# A minibinder against the halobacterial output domain-containing protein, residue by residue

The target site poses a mixed chemical problem. A short helix offers small and oily side chains, a neighboring strand alternates oily residues with an acidic one, and the loops around them carry more acids. A binder must cover the greasy surface, satisfy the polar groups at its rim, and avoid burying charge without a partner. The target is the halobacterial output domain-containing protein, from Halobacteria. Every structure and binding effect below is computed, not observed in an experiment.

Target sequence: MSYPDPSREVIDRIATLEGIAPTDLAPPNYDVLNDVIDPDALDALCRSGDRAPVPIEVVFEFNGYRVTVTNDGSVTVRVQSVDGRNR

Starting binder, a 93-residue minibinder: SIKKVLINFLKKNKKDIDESVRDYIAIQGALFYKLLKKLLKKKEDSKLTFSFRQLNGDKIIEVEIYTEDGKIKVKAEGDDWVEEEELEEEEEN

This is the structural model for those sequences.
């Protein structure tokens, strides 16, 4: 058992939230991750796992979600609030 | 480049940040540059934030690199001090 790379986890989490297959998270209805950030760089950030002397967070917006990736491989996806409030 | 500015910023704060942390963050700065390349090419209002926090004795040092209004900013904060720099690194051409 191995963790998927963070870039894949981001896609999988958002596709699940949207109710679509991951391969359908694509134009014209959706942005692809590679147009927002470099997915290989995102994945490389997390390879330091056990050797990371400090936690690092990367936060970005993708397809209407706020995504947080931590260098331990953790991915959090939240719906982006328009008026600073959910709902 | 963004990598060079981040290294210089970390050198200015080397007394407050452990050497191993400075070295690690300098390496991650190269990765952050790769993350930012697409934002610098396209949209000024996209947000990408890279941040870390270090406990230094009983002090917390927090560094955040982020985009705002199409510009890259670096903010570092400790107990009694705040430093912020604005980067005008543009990948023109």
């Amino acid at each position: 058992m191995s963790y998927p790379d963070p870039s894949r986890e981001v896609i999988d989490r958002i596709a699940t939230l949207e109710g679509i297959a991951p391969t359908d998270l694509a134009p014209p209805n959706y942005d692809v991750l590679n147009d927002v950030i470099d997915p290989d760089a995102l994945d490389a950030l997390c390879r330091s796992g056990d050797r990371a002397p400090v936690p690092i967070e990367v936060v970005f917006e993708f397809n209407g979600y706020r995504v947080t990736v931590t260098n331990d491989g953790s991915v959090t996806v939240r719906v982006q609030s328009v008026d600073g409030r959910n709902r | 480049s963004i990598k060079k500015v981040l290294i210089n910023f970390l050198k200015k704060n080397k007394k407050d940040i452990d050497e191993s942390v400075r070295d690690y963050i300098a390496i991650q700065g190269a990765l952050f540059y790769k993350l930012l390349k697409k934002l610098l090419k396209k949209k000024e209002d996209s947000k990408l934030t890279f941040s870390f926090r270090q406990l230094n004795g009983d002090k917390i040092i927090e560094v955040e690199i982020y985009t705002e209004d199409g510009k890259i900013k670096v903010k570092a904060e400790g107990d009694d001090w705040v430093e912020e720099e604005e980067l005008e690194e543009e990948e023109e051409n």

In the starting model, the binder meets the target with helix 2 and strand 1. From helix 2, L31 and L35 cover the target helix around A41, L42 and A44, while K38 hydrogen-bonds to N34. Y24 lies over A52, P53, V54 and I56. From strand 1, F50 rests on I56 and F52 on V54. This design is the first baseline.

## The middle of helix 2

The first mutant carries two mutations, Q28N and F32L. Its predicted affinity is higher, and it becomes the baseline. Q28 makes only glancing contact with the target's L45 and I56, whereas N28 hydrogen-bonds to the backbone of S48. F32 has no steady target contact, and L32 gains just a light one with I56. Elsewhere, Y24 now hydrogen-bonds to S48 and F50 reaches V58. A plausible inference is that asparagine's shorter amide suits the spot beside S48, though the pair is not separated here.

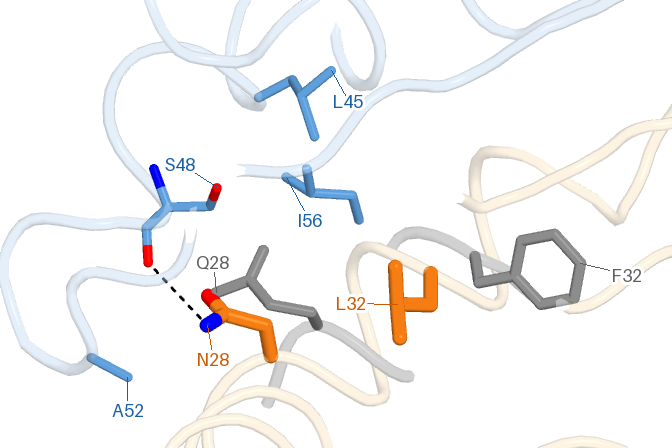
Q28N and F32L near the target's L45, S48, A52 and I56, with the old side chains gray, the new ones orange and the target blue. The close-ups each come from a single predicted structure, whose polar contacts are dashed; the text follows the consensus of the predictions, so the two can differ.

The next mutant has one mutation, I27L, on the same helix. It is predicted to weaken binding greatly, so the baseline stays. I27 sits against the target's R51, and so does L27. The two side chains are equally oily and nearly equal in size, differing mainly in where they branch. The contacts do not explain so large a loss.

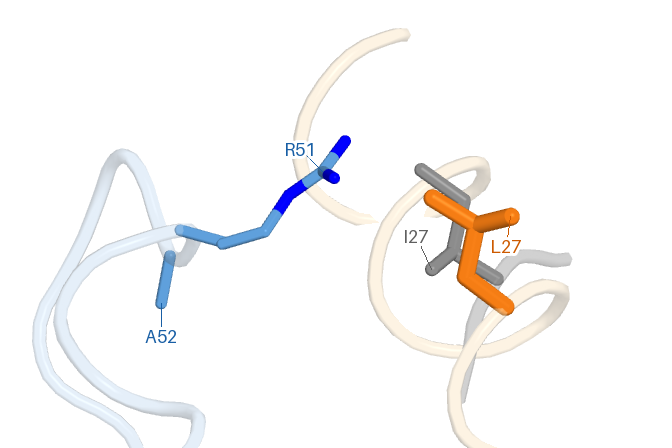
I27L beside the target's R51 and A52.

## Strand 1 and the facing side of helix 2

S51V and F52I come together in strand 1. The change is computed to be highly unfavorable and is dropped. In the baseline, the backbone of S51 hydrogen-bonds with the backbone of E57, while F52 covers V54 and I56. The model finds no trustworthy placement for the mutant, so there are no new contacts to compare. One inference is that isoleucine offers less surface than the phenylalanine ring, but the pair leaves the blame unassigned.

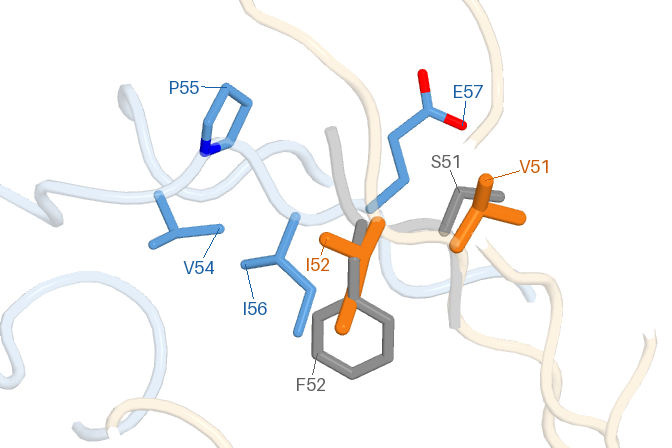
S51V and F52I facing the target's V54, P55, I56 and E57.

N28T revisits a position already changed once. Predicted affinity is lower, and N28 is kept. N28 hydrogen-bonds to the backbone of S48; T28 loses that bond and only grazes I56. The binder also shifts: Y24 gives up its hydrogen bond to S48, and L31 moves off A41 and A44. Small gains, Y24 on P53 and L39 on V36, do not make up for this. Threonine lacks the amide group of asparagine, which probably costs it the link to S48.

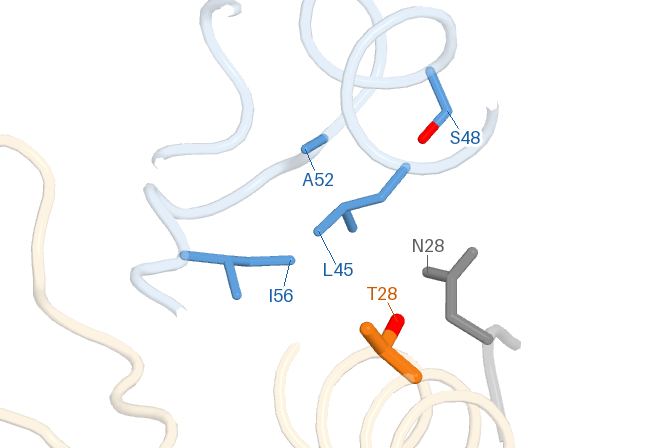
N28T near the target's L45, S48, A52 and I56.

Y24W and F52L alter two aromatic positions at once. This mutant is predicted to weaken binding, and the baseline is unchanged. W24 keeps the hydrogen bond to S48 and gains contact with L45, but leaves A52. L52 still touches V54 yet no longer covers I56. As the binder shifts, the backbones of T49 and S51 lose their hydrogen bonds with V59 and E57, and F50 comes away from V58. Changing the size of two side chains may push the strand out of register with its partner, though neither mutation can be singled out.

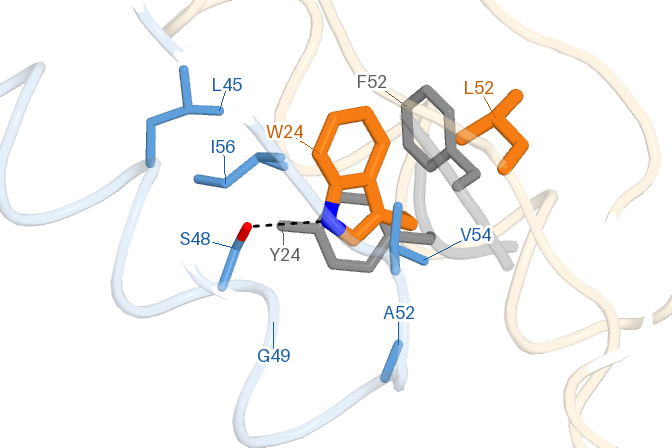
Y24W and F52L around the target's L45, S48, A52, V54 and I56, with the old binder laid onto the new pose.

D23M and Y24L follow on helix 2. Predicted affinity is far lower, and neither mutation is kept. D23 only brushes A52, while Y24 covers S48, A52, V54 and I56 and hydrogen-bonds to S48. No reliable pose emerges for the mutant. Leucine is smaller than tyrosine and has no ring, so lost coverage at position 24 is a reasonable suspicion, but D23M may contribute.

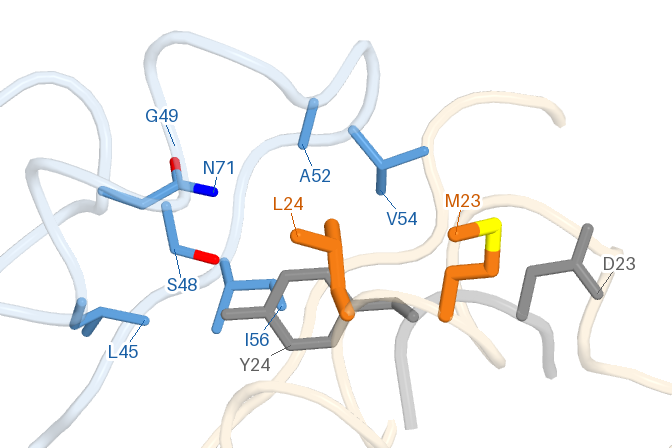
Y24L and D23M near the target's S48, A52, V54, I56 and N71.

F50Y adds a single hydroxyl group to a ring in strand 1. It is computed to be very unfavorable, and F50 remains. F50 rests on V58, but Y50 holds no steady target contact. The pose moves too: T49 loses its backbone hydrogen bond with V59, L35 leaves L42, and Y24 lets go of S48. The likely reason is that a polar hydroxyl is poorly suited to the oily surface of V58.

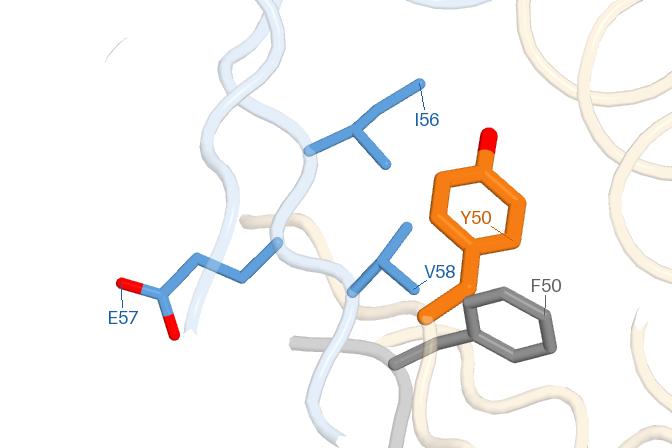
F50Y facing the target's I56, E57 and V58.

## The outer strands and their neighbors

K73Y lies in strand 3, away from the main contact surface. Even so, it is predicted to weaken binding severely, and K73 stays. K73 has no steady target contact to lose, and the mutant gives no dependable pose to inspect. The contacts therefore leave this result unexplained.

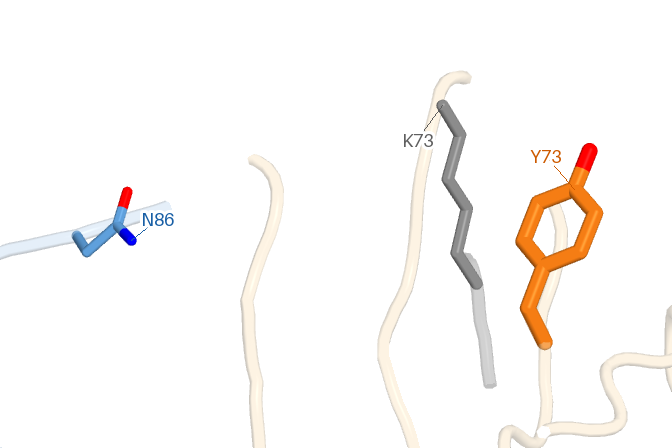
K73Y, with the target's N86 nearby.

L48Y in strand 1 is paired with K75Q in strand 3. Predicted affinity falls sharply, and the baseline holds. L48 covers V58, an oily partner for an oily side chain, whereas K75 has no steady target contact. The mutant cannot be placed with confidence. Tyrosine brings both bulk and a polar group to the V58 surface, which may be the trouble, but K75Q is not excluded.

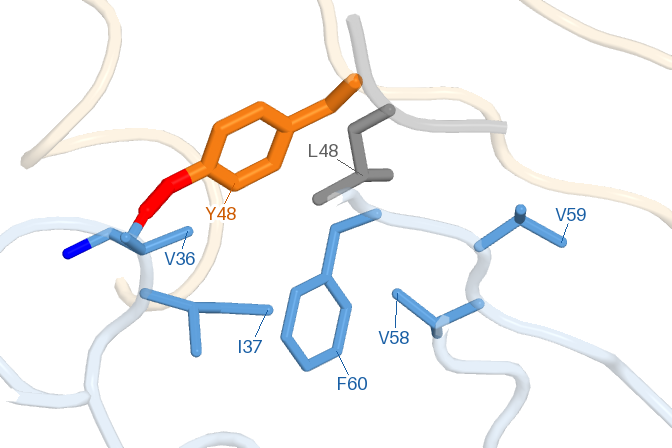
L48Y near the target's V36, I37, V58, V59 and F60.

K34H on helix 2 comes with Y66S in strand 2. The combination is computed to be strongly unfavorable and goes no further. K34 lightly touches D38 and A41, and Y66 makes no steady contact with the target. Again, the model does not settle on a pose. Histidine is usually mostly neutral at physiological pH, so a weaker attraction to D38 is one possible cause. The pair does not allow more than that.

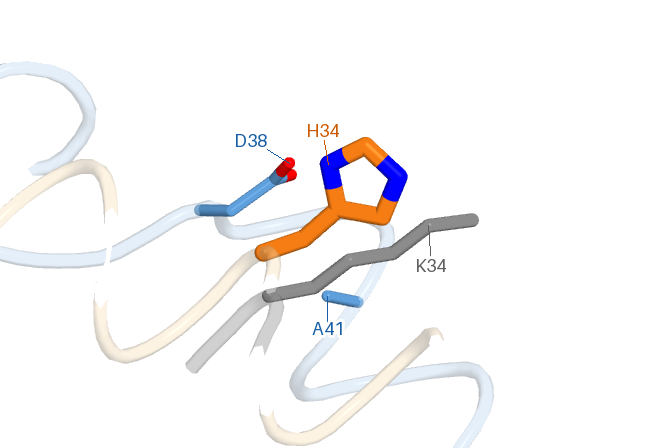
K34H beside the target's D38 and A41.

## Helix 2 and the ends of strand 1

I27F and R53K are tried together. This mutant is predicted to bind far more weakly, so both original residues stay. I27 sits against R51. R53 covers P55, and its backbone hydrogen-bonds with the backbone of P55. No credible mutant pose is available to show what replaces these contacts. Phenylalanine is bulkier than isoleucine and may crowd the helix, but R53K could matter as much.

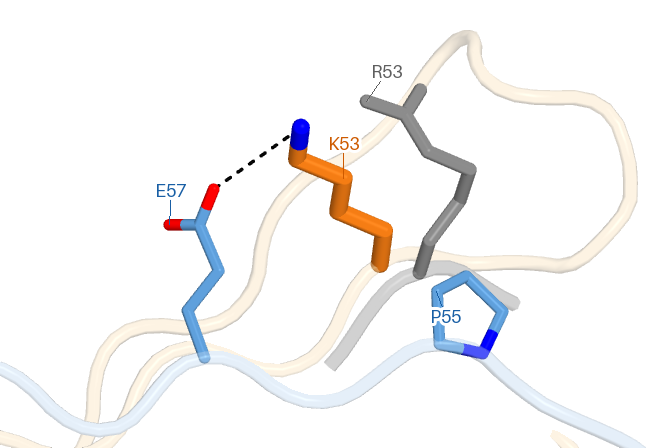
R53K near the target's P55 and E57.

I27L returns, now accompanied by K47L. Predicted affinity is lower, and the baseline is retained. This time L27 has no steady contact with R51. K47 makes slight contact with V59, F60 and E61; L47 grazes V59, F60 and R66 instead. R53 loses both its backbone hydrogen bond with P55 and its packing there, while V21 and S20 gain contact with P53. Losing a positive charge near the acidic E61 may hurt, but I27L is already unfavorable by itself.

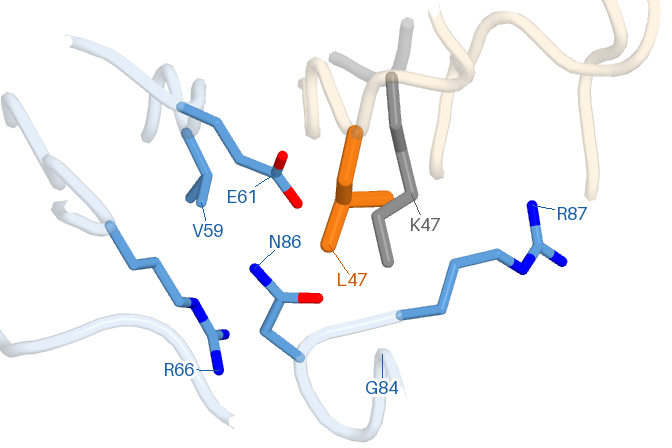
K47L near the target's V59, E61 and R66.

L31S and L35E strike the oily face of helix 2. The result is a much lower predicted affinity, and both leucines are kept. L31 covers A41, A44 and L45, and L35 covers I37, A41 and L42. With serine and glutamate in their places, no convincing pose is found. The simplest inference is that a small polar side chain and a charged one cannot replace this greasy contact, although the two effects are not separated.

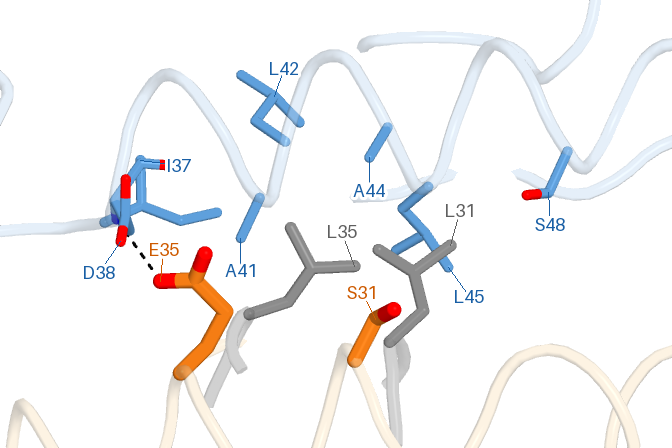
L35E and L31S over the target's I37, A41, L42, A44 and L45.

## The backbone pairing of strand 1

S51I tests position 51 alone. It is predicted to strengthen binding, and I51 joins the baseline. The backbone hydrogen bond with E57 is the same before and after, and the new side chain adds no listed target contact. Y24 even loses its hydrogen bond to S48. Isoleucine, branched close to the backbone, favors strand structure, so it may steady the strand that carries this pairing.

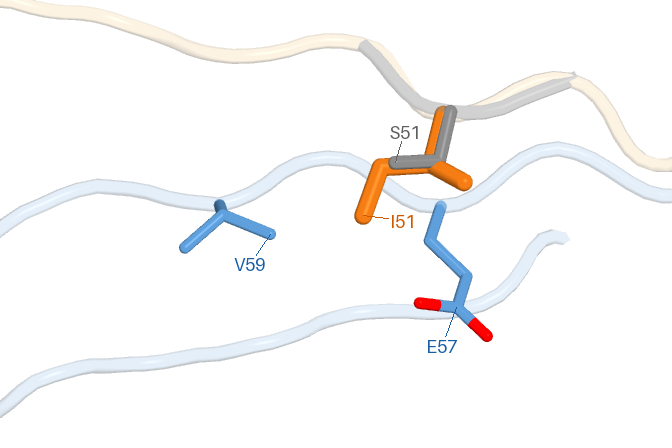
S51I near the target's E57 and V59.

K38A and T49W change the helix and the strand together. Predicted affinity is essentially unchanged, and the baseline is not replaced. K38 hydrogen-bonds to N34, both side chain and backbone, and covers V36 and I37; A38 has no steady target contact. W49 keeps the backbone hydrogen bond with V59 and adds packing on it. K42 picks up a hydrogen bond to the backbone of N34, while L31 leaves A41, A44 and L45. Gains from the large tryptophan may offset losses at K38, but this is only an inference from a pair.

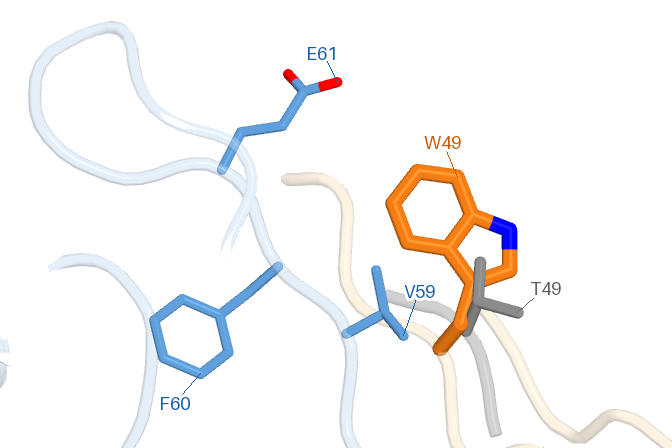
T49W near the target's V59, F60 and E61.

F50Y is tried again, now with I51 beside it. It is once more computed to be very unfavorable, and F50 stays. F50 still rests on V58, and the mutant yields no reliable pose. The earlier inference fits here as well: a hydroxyl group sits badly against an oily valine.

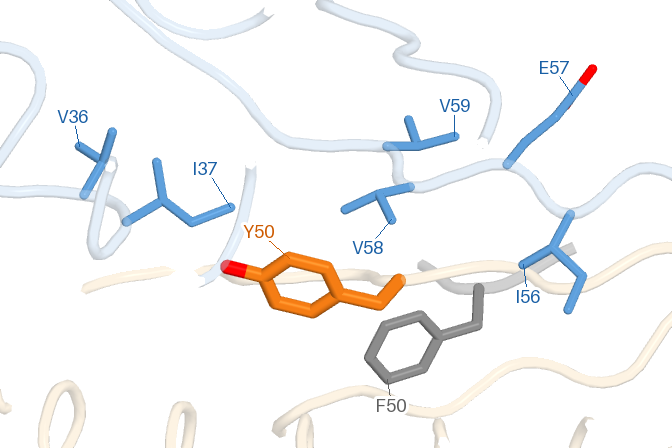
F50Y near the target's I37, I56, V58 and V59.

V21T and R53Q are made together. They are predicted to weaken binding greatly, and neither is carried forward. V21 and T21 both touch V54 only lightly. R53 covers P55 and forms a salt bridge with E57; Q53 keeps only the backbone hydrogen bond with P55. Glutamine has no charge to offer E57, which probably accounts for part of the loss, with V21T left as an open question.

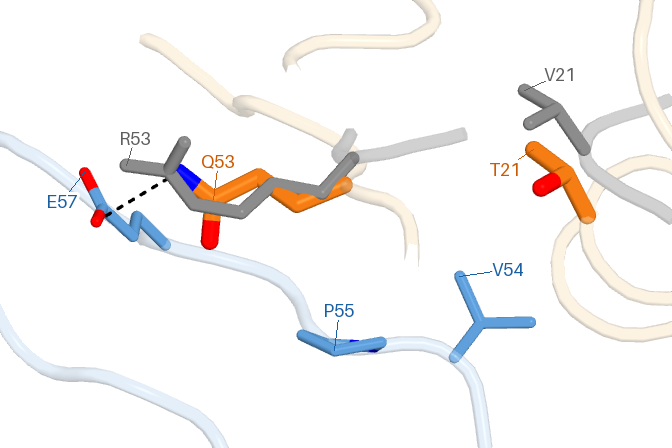
R53Q and V21T near the target's V54, P55 and E57.

## The loop after helix 2, and the helix end

K42R and L55K both fall in loops. Predicted affinity is higher, and the mutant becomes the baseline. K42 barely meets D35, whereas R42 hydrogen-bonds to the backbone of D35 and packs against V36. L55 gives up its contact with P53, and K55 has no steady target contact. Arginine is longer than lysine and can form more hydrogen bonds, which may help it here, though the two mutations are not tested apart.

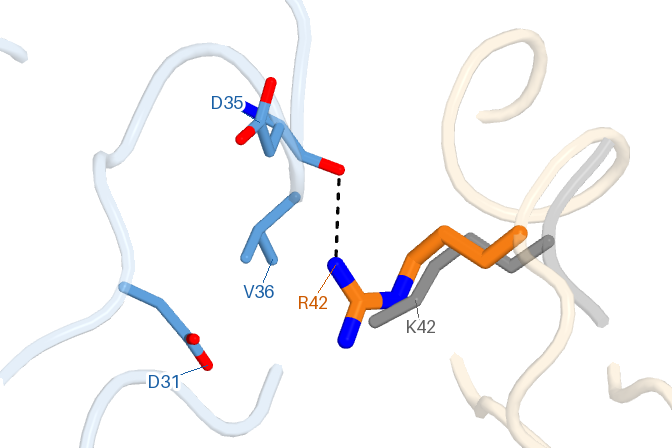
K42R near the target's D31, D35 and V36.

K38I and F50N are combined next. Predicted affinity is far lower, and the baseline survives intact. K38 hydrogen-bonds to N34 and packs near I37 and D38, and F50 rests on V58. The mutant has no pose worth reading. Isoleucine cannot hydrogen-bond through its side chain, and asparagine is a polar replacement for an oily ring, so either could be costly.

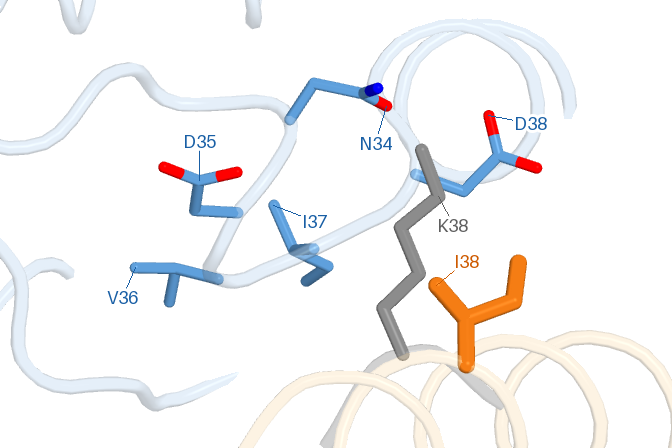
K38I near the target's N34, V36, I37 and D38.

## The finished interface

The best design overall is therefore the mutant with K42R and L55K, built on the earlier Q28N, F32L and S51I. Its predicted affinity is far higher than that of the starting design.

Final binder: SIKKVLINFLKKNKKDIDESVRDYIAINGALLYKLLKKLLKRKEDSKLTFIFRQKNGDKIIEVEIYTEDGKIKVKAEGDDWVEEEELEEEEEN

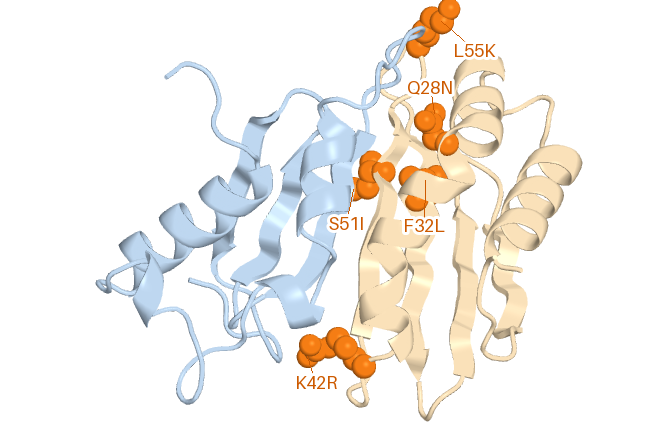
The whole final complex, with the target pale blue, the binder pale orange and the changed side chains as orange spheres.

## What this target wants from a binder

The predictions favor an oily helix face against the target helix. L31 and L35 fill that role over I37, A41, L42, A44 and L45, and polar or charged substitutes fare badly as a pair. Y24 covers I56; both replacements tried there do worse, always alongside another mutation.

Strand 1 needs oily side chains at 48, 50 and 52 to meet V58, I56 and V54. The evidence is firmest at F50, where tyrosine alone fails twice; positions 48 and 52 were changed only in pairs. Between them, the backbones of T49, I51 and R53 pair with V59, E57 and P55. Isoleucine is favored over serine at 51, as a single mutation shows.

The rim calls for hydrogen bonds and positive charge. R53 meets E57, K38 meets N34, and R42 reaches the backbone of D35. Losing K38 looks tolerable when tryptophan arrives at 49, so its contribution remains uncertain. At 28, asparagine is favored over threonine, yet its contact with S48 is not among the main contacts of the final model.

What the predictions advise against is adding polar groups to the V58 surface, removing the charge at R53, and altering I27 or K73 casually. The last two are warnings without a clear explanation: the visible contacts do not account for every loss.